Redesigning a minibinder against a bacterial antitoxin

The target is a bacterial antitoxin, with this sequence: MTKSVTLKTLRPRLPKIIDDIDSKMDRFIITRRGKPVALMMSIDDYESILETLDILSDTRLMKRIKRSEANVKKGDVRSLDEIEKELGVI

The starting binder has this sequence: MSARERRARLFARIIRVLRPLKELADSPEARELGALIPLAKELKRKAEAGRLSEEEAEEAQLFFQAIIQDILDNNPDFRELLRRRRRRRRRR

Backbone model:
């Protein structure tokens, strides 16, 4: 998922790298003199990270997540089929 | 048919559940459900790319199911809105 590319080899590989980022959700770390200095990812991937940060800052949702984890450990979770039926999505 | 296609369809089902719930009411619960949609989309893309194991898919599935369940169980107004919507569709 996360791969490295040197700055020296970046330009000739860029079209293939962009295809991998877009189609496979790969992330590329650009190195310079052996040092990681930059990261490339898709815009969709970046936006997902921002949405995750919004979730982590939402105290109400985080309390629900913690309660839900306890229910998972107890095996107290309805199946997706049951949820879909309850909601009329079937 | 393939394992990756099956896992991707799993998260497509979850997204189909989340979208109408997000739109059902202007409430904190609807916003919480809406915040989960990008996460489910990311998991669907990982599954399509063959980068999501069966174990990871099962854990994520239970995560979404548990959160949706908790909202449904602890929000009677939300459930009543769903009942009204289904009755209207059924009648006309």

All structures here, and the effect of every mutation, are predicted by computation rather than measured.

The first round makes I67L, I71F and L72M in the binder's helix 3, where I67 rests on target I65, I71 on target R64 and L72 on target L87. Here the mutations lower predicted binding, so the starting design remains the parent, the best design so far. L67 and M72 each touch more of the target, but F71 has no stable contact, and the binder's P28 and E32 no longer pack against target R60. Those losses may outweigh the gains, though no single mutation can be blamed.

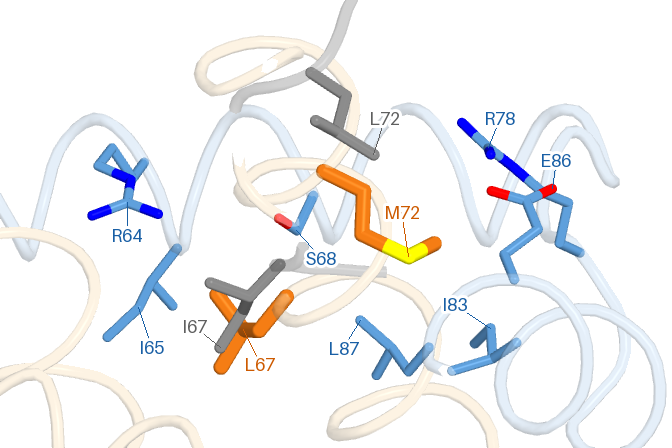
L72M and I67L with target R64, I65, S68, R78, I83, E86 and L87, with old side chains in gray, new ones in orange and target residues in blue. Throughout, dashed lines are the polar contacts of just the one model drawn; some don't hold up in repeat predictions, and the text doesn't count them.

The next round makes E29Q and K46G in helix 2. E29 forms a salt bridge with target R60, and K46 grazes target M25. The modelled variant is seemingly a weaker binder and is set aside. Neither new residue keeps a steady contact. Glutamine lacks the charge that pairs with arginine, and glycine tends to loosen a helix, so either could contribute.

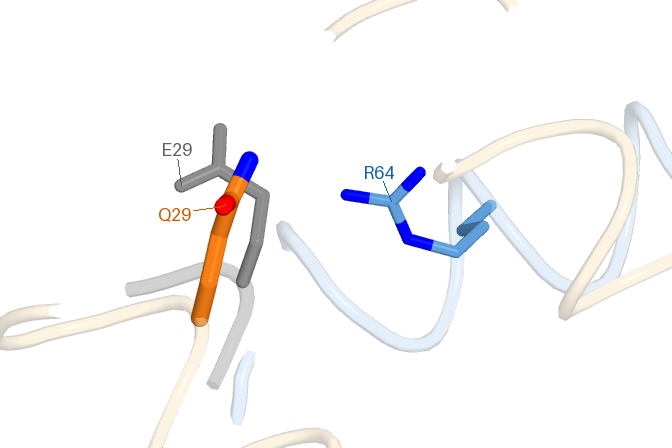
E29Q near target R64, with the old binder laid onto the new pose.

Round three combines V17L in helix 1 with E42R in helix 2. V17 only brushes target L80, I83, E84 and L87, while E42 lies against target S48, close to the like-charged D45. Predicted affinity improves greatly, and this variant becomes the parent. L17 packs against target E84. R42 makes salt bridges with target D44 and E51, hydrogen bonds to the D44 backbone and lies along E47 and S48. Replacing a repelled charge with an attracted one is a likely reason, although V17L may share the credit. Elsewhere, binder E29 now pairs with target R64, and binder L36 meets target L61.

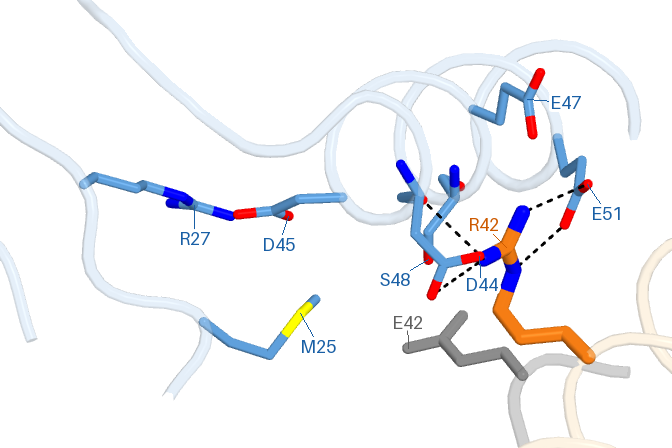
E42R among target M25, R27, D44, D45, E47, S48 and E51.

Round four makes R16H and L72M. R16 skims target V89, and L72 sits on target L87. These mutations leave computed binding about level with the parent, which is retained. H16 has no lasting contact, while M72 keeps target L87 and adds E86. Methionine seems a tolerable substitute for this leucine.

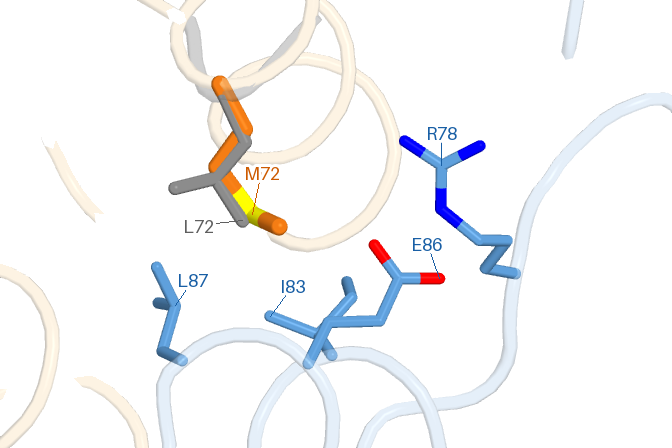
L72M beside target R78, I83, E86 and L87.

Next come I14M and R51Y. I14 touches target L80, and R51, in a binder loop, hydrogen bonds to the backbone of target S23. The prediction is for weaker binding than the parent's. M14 still reaches target L80, but Y51 trades the hydrogen bond for packing on target K24. The salt bridges from binder E29 to target R64 and binder R42 to target D44 also disappear, so lost polar contacts may explain the decline.

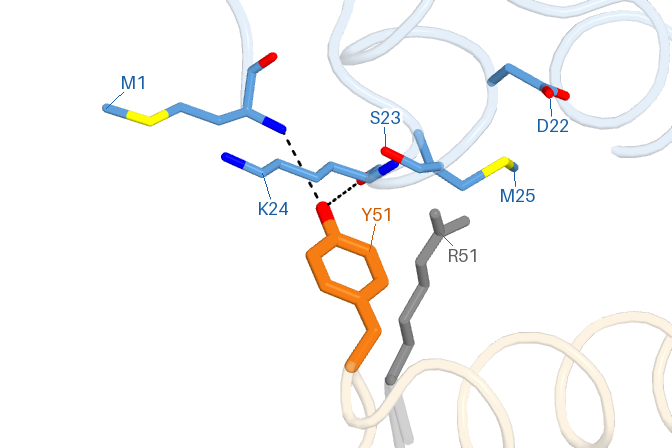
R51Y near target M1, D22, S23, K24 and M25.

Round six makes F63I and I67V in helix 3. F63 leans on target I65, and I67 on target R64, I65 and S68. In the modelled complex, the variant binds less favorably than the parent. I63 moves to target E69, while V67 stays on R64 and I65 and makes a backbone hydrogen bond to S68. Both new side chains are smaller, and both branch next to the backbone, which may fit this helical surface less well.

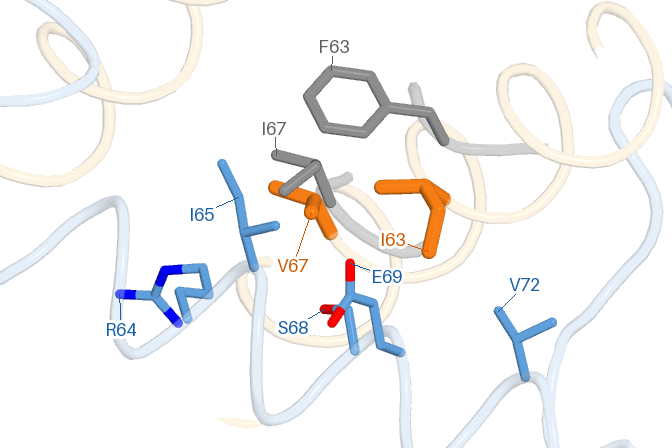
I67V and F63I with target R64, I65, S68, E69 and V72.

Round seven brings together R16H, P20L and I71F. R16 lightly touches target V89, P20 has no regular partner, and I71 lies on target R64. Here the mutations reduce predicted binding. H16 packs on target V89, L20 just reaches it, and F71 stays on target R64, which loses its salt bridge to binder E29. R16H was part of a neutral pair earlier, so suspicion falls more on P20L or I71F.

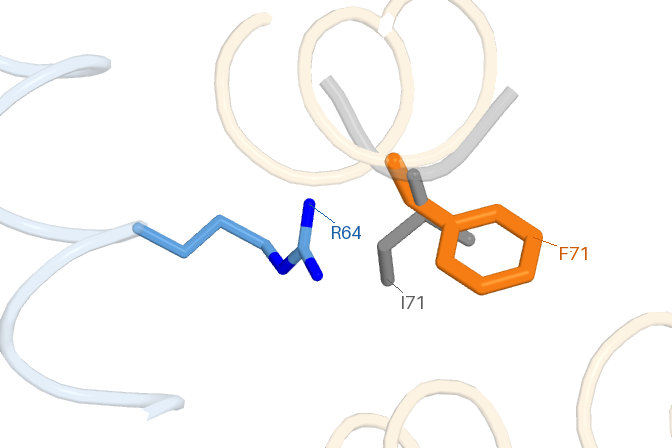
I71F next to target R64.

Round eight makes R45P and L62D. R45 pairs with the charge of target D44, and L62 covers target V72. This variant appears far weaker in the model. It yields no reliable placement on the target, so its contacts cannot be read. Proline probably disrupts helix 2 as well as removing a salt bridge, and aspartate is a poor partner for a hydrophobic valine.

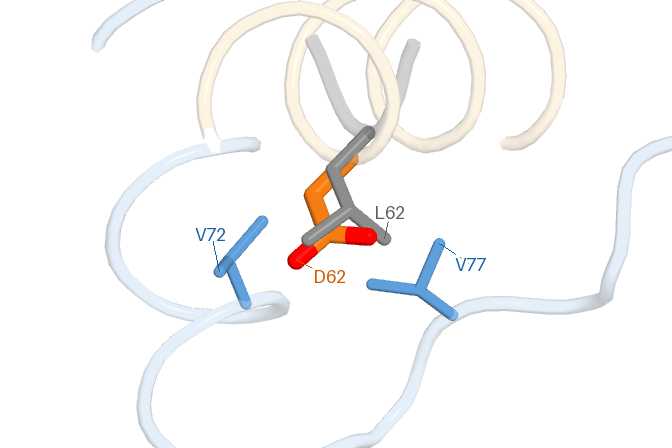
L62D with target V72 and V77.

Round nine pairs L17E with L82I. L17 rests against target E84, and L82, in helix 4, against target L87. Predicted affinity falls sharply. I82 preserves its contact, whereas E17 reaches target V89 but puts a negative charge beside target E84. That repulsion is the likelier cause.

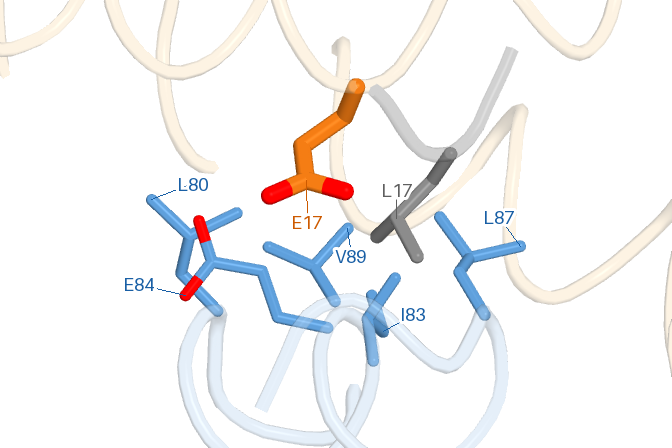
L17E among target L80, I83, E84, L87 and V89.

Round ten makes A66T and L72S. A66 nestles against target S68 and V77, with a backbone hydrogen bond to S68, and L72 contacts target L87. Computed binding is far below the parent's, and the complex has no trustworthy arrangement. Threonine may crowd a spot suited to alanine, while serine gives up the hydrophobic surface that leucine and methionine both offer at position 72.

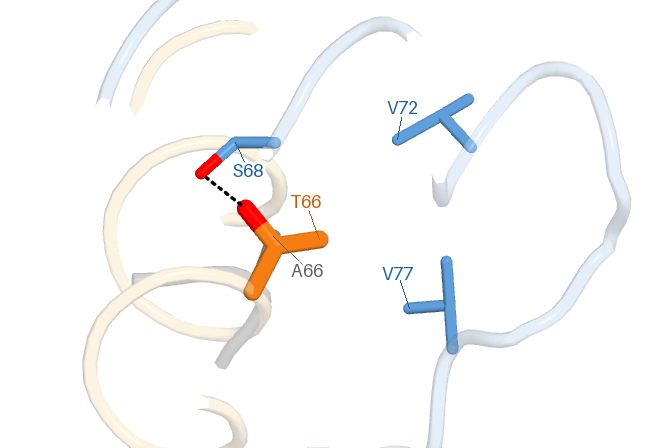
A66T beside target S68, V72 and V77.

Round eleven makes R13D and E32F. R13 lies on target L80 and forms salt bridges with D81 and E84. E32 sits near the like-charged target D58, but packs on R60 and L61 and bridges to R60 and R64. Binding is predicted to weaken greatly. The binder shifts, D13 loses steady contact, and F32 settles against target I55, L61, R64 and I65. The new hydrophobic packing apparently cannot make up for the charge pairs lost at both positions.

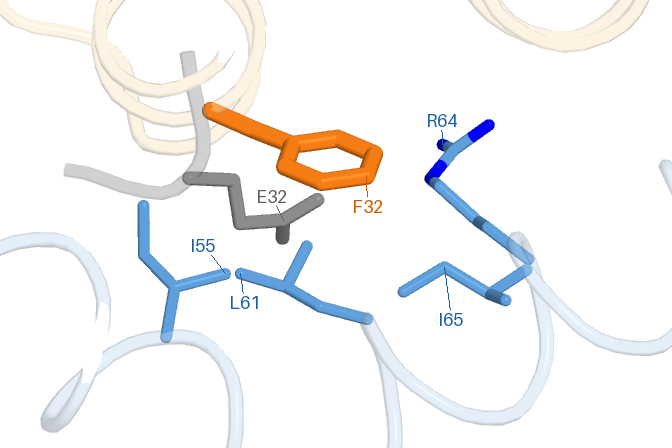
E32F with target I55, L61, R64 and I65, with the old binder laid onto the new pose.

Round twelve combines R13F, L17H and D70W. R13 and L17 meet the target around E84, and D70 forms salt bridges with target R64 and R67. In the model, this variant binds far less favorably than the parent. No dependable pose emerges. Removing complementary charges from two separate patches is a plausible cause, and the bulky rings may also fit poorly.

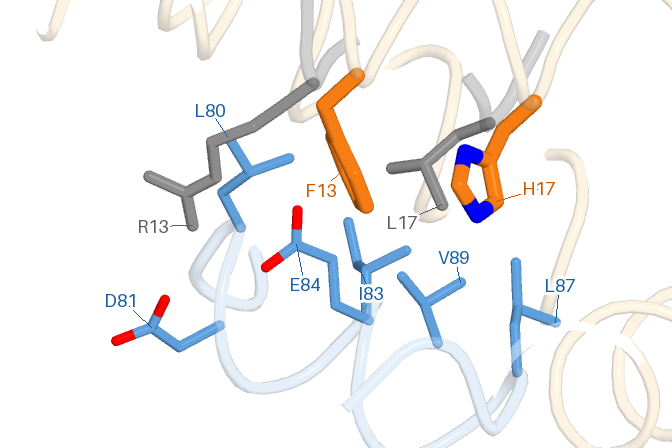
R13F and L17H with target L80, D81, I83, E84, L87 and V89, with the variant laid onto the earlier design's pose.

Round thirteen makes R13K and R31Y. R13 again starts on target L80, D81 and E84, while R31 grazes target D58. Here the mutations lower predicted binding by a large margin. Yet K13 keeps the salt bridges and the packing. Y31 has no steady partner and binder L36 leaves target L61, but these small differences do not explain so large a drop.

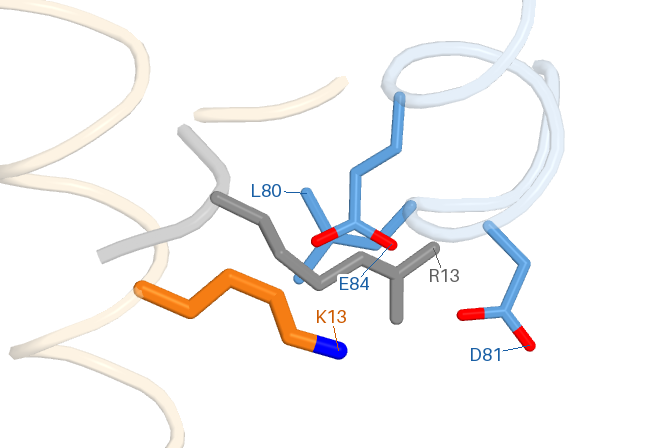
R13K with target L80, D81 and E84.

Round fourteen makes R13H, N74Y and R83T. R13 bridges to target D81 and E84, N74 brushes target R64 and R67, and R83 hydrogen bonds to the backbone of target E86. The modelled variant looks weaker than the parent. H13 touches target L80 and hydrogen bonds to E84 but makes no salt bridge, and Y74 and T83 hold no stable contacts. Losing arginines beside this acidic stretch of the target probably matters.

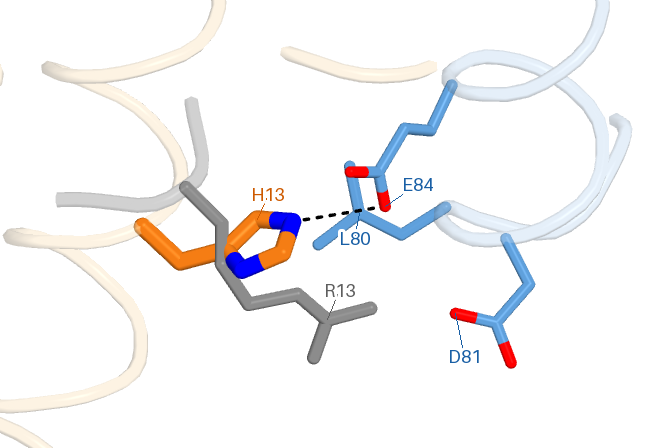
R13H with target L80, D81 and E84.

Round fifteen makes L10M, E29R and R79Y. L10 just reaches target L80, E29 pairs with target R64, and R79 lies against target E86. Predicted affinity is reduced. M10 changes little, and Y79 hydrogen bonds to target E86 and packs on L87. R29, however, brings positive charge close to target R60 and R64. Together with the E29Q round, this suggests that position 29 prefers an acid.

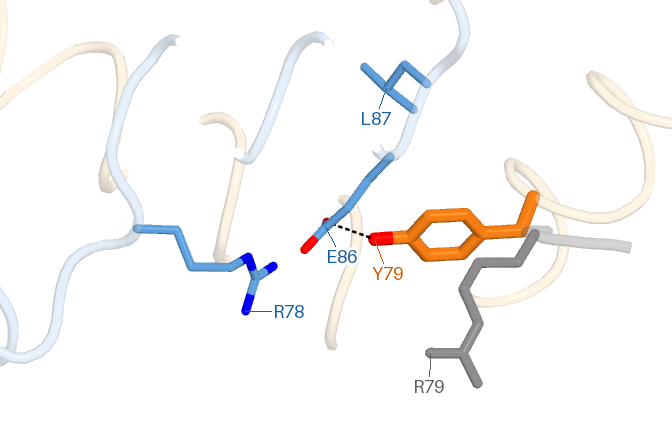
R79Y near target R78, E86 and L87.

Round sixteen makes I71S and R83E. I71 lies along target R64, and R83 bonds to the target's E86 backbone. Computed binding drops far below the parent's. S71 swaps packing for a hydrogen bond to target R64, and E83 has no steady contact. Nearby, binder A66 loses its hydrogen bond to target S68 and binder I67 leaves target I65. Helix 3 may be less well seated, and an acid at 83 is unlikely to suit the target's acidic end.

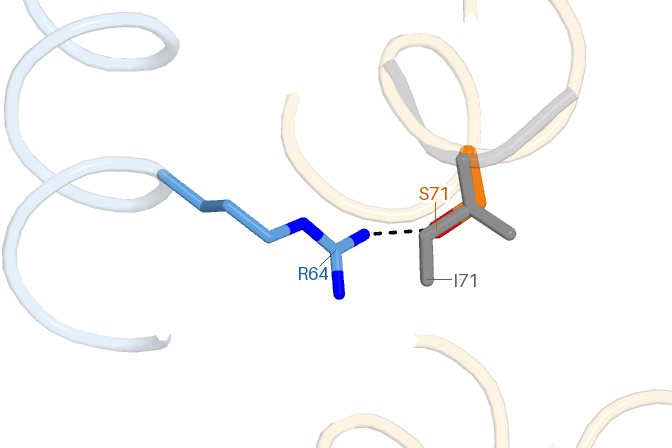
I71S next to target R64.

Round seventeen makes L39Y, L62M and L72Y. L39 skims target E51 and I55, L62 touches target V72, and L72 touches target L87. The prediction is for much weaker binding. Y39 only grazes target E51, M62 adds target V77, and Y72 adds target E86, while binder L36 loses target L61. The tyrosines may be too bulky, but the contacts offer no clear explanation.

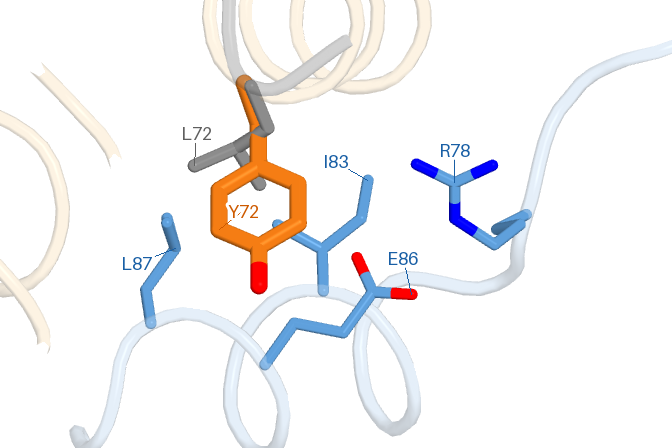
L72Y beside target R78, I83, E86 and L87.

Round eighteen makes A35L, A49R and F63L. A35 scarcely reaches target D54, I55 and L61, A49 has no regular partner, and F63 rests on target I65. In the modelled complex, the variant binds more favorably and becomes the parent. L35 packs against target D54, I55, D58 and L61, R49 forms a salt bridge with target D44, and L63 moves to target S68 and E69. Filling space at 35 and adding positive charge at 49 are plausible reasons. L63 leaves target I65 just as I63 did, so that contact seems dispensable, though the effect of F63L alone is unknown.

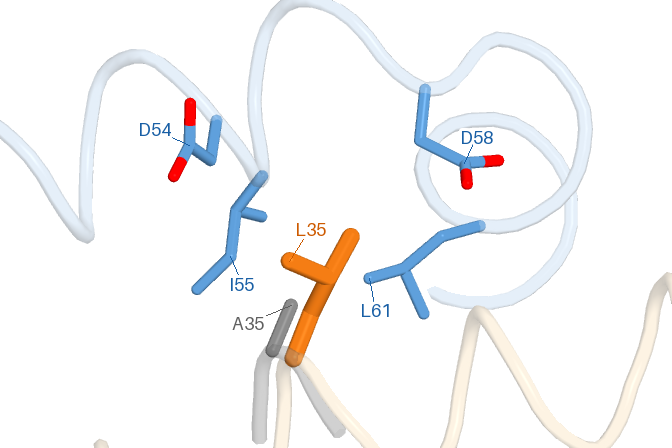
A35L against target D54, I55, D58 and L61.

This last variant is the best overall. It carries V17L, A35L, E42R, A49R and F63L, and is predicted, with a confidently modelled interface, to bind far better than the starting design. Its sequence is: MSARERRARLFARIIRLLRPLKELADSPEARELGLLIPLAKRLKRKAERGRLSEEEAEEAQLLFQAIIQDILDNNPDFRELLRRRRRRRRRR

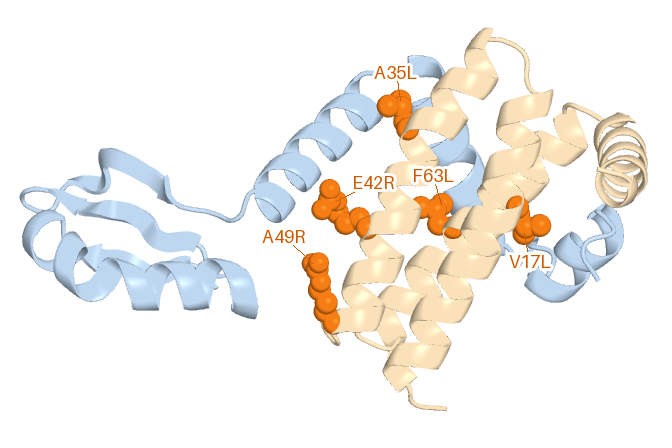
The whole final complex, with the target in pale blue, the binder in pale orange and side chains that differ from the start as orange spheres.

The predictions favor a binder that matches the target's charges patch by patch. Binder arginines at 42, 45 and 49 suit target D44, with R42 also reaching E51, and arginine at 13 suits target D81 and E84. The target's basic R60, R64 and R67 call for acids at binder positions 29, 32 and 70. The final model also pairs binder R31 with target D58 and binder D73 with target R78, while binder Q65, Q69 and R83 hydrogen bond to the target backbone.

Between these polar contacts, the models favor medium-sized aliphatic side chains. Binder leucines at 35, 36 and 39 cover target I55 and L61, and binder I14 and L17 meet target L80 and I83. Binder L62 sits on target V72, I71 on target R64, and L72 and L82 on target L87, with a small alanine at 66 against target S68 and V77.

The predictions argue against placing like charges together, trading salt bridges for aromatic rings, putting small polar residues at hydrophobic contacts, and introducing proline into helix 2. Because every round changes several residues at once, these preferences are inferences from combinations, and none has been tested by experiment.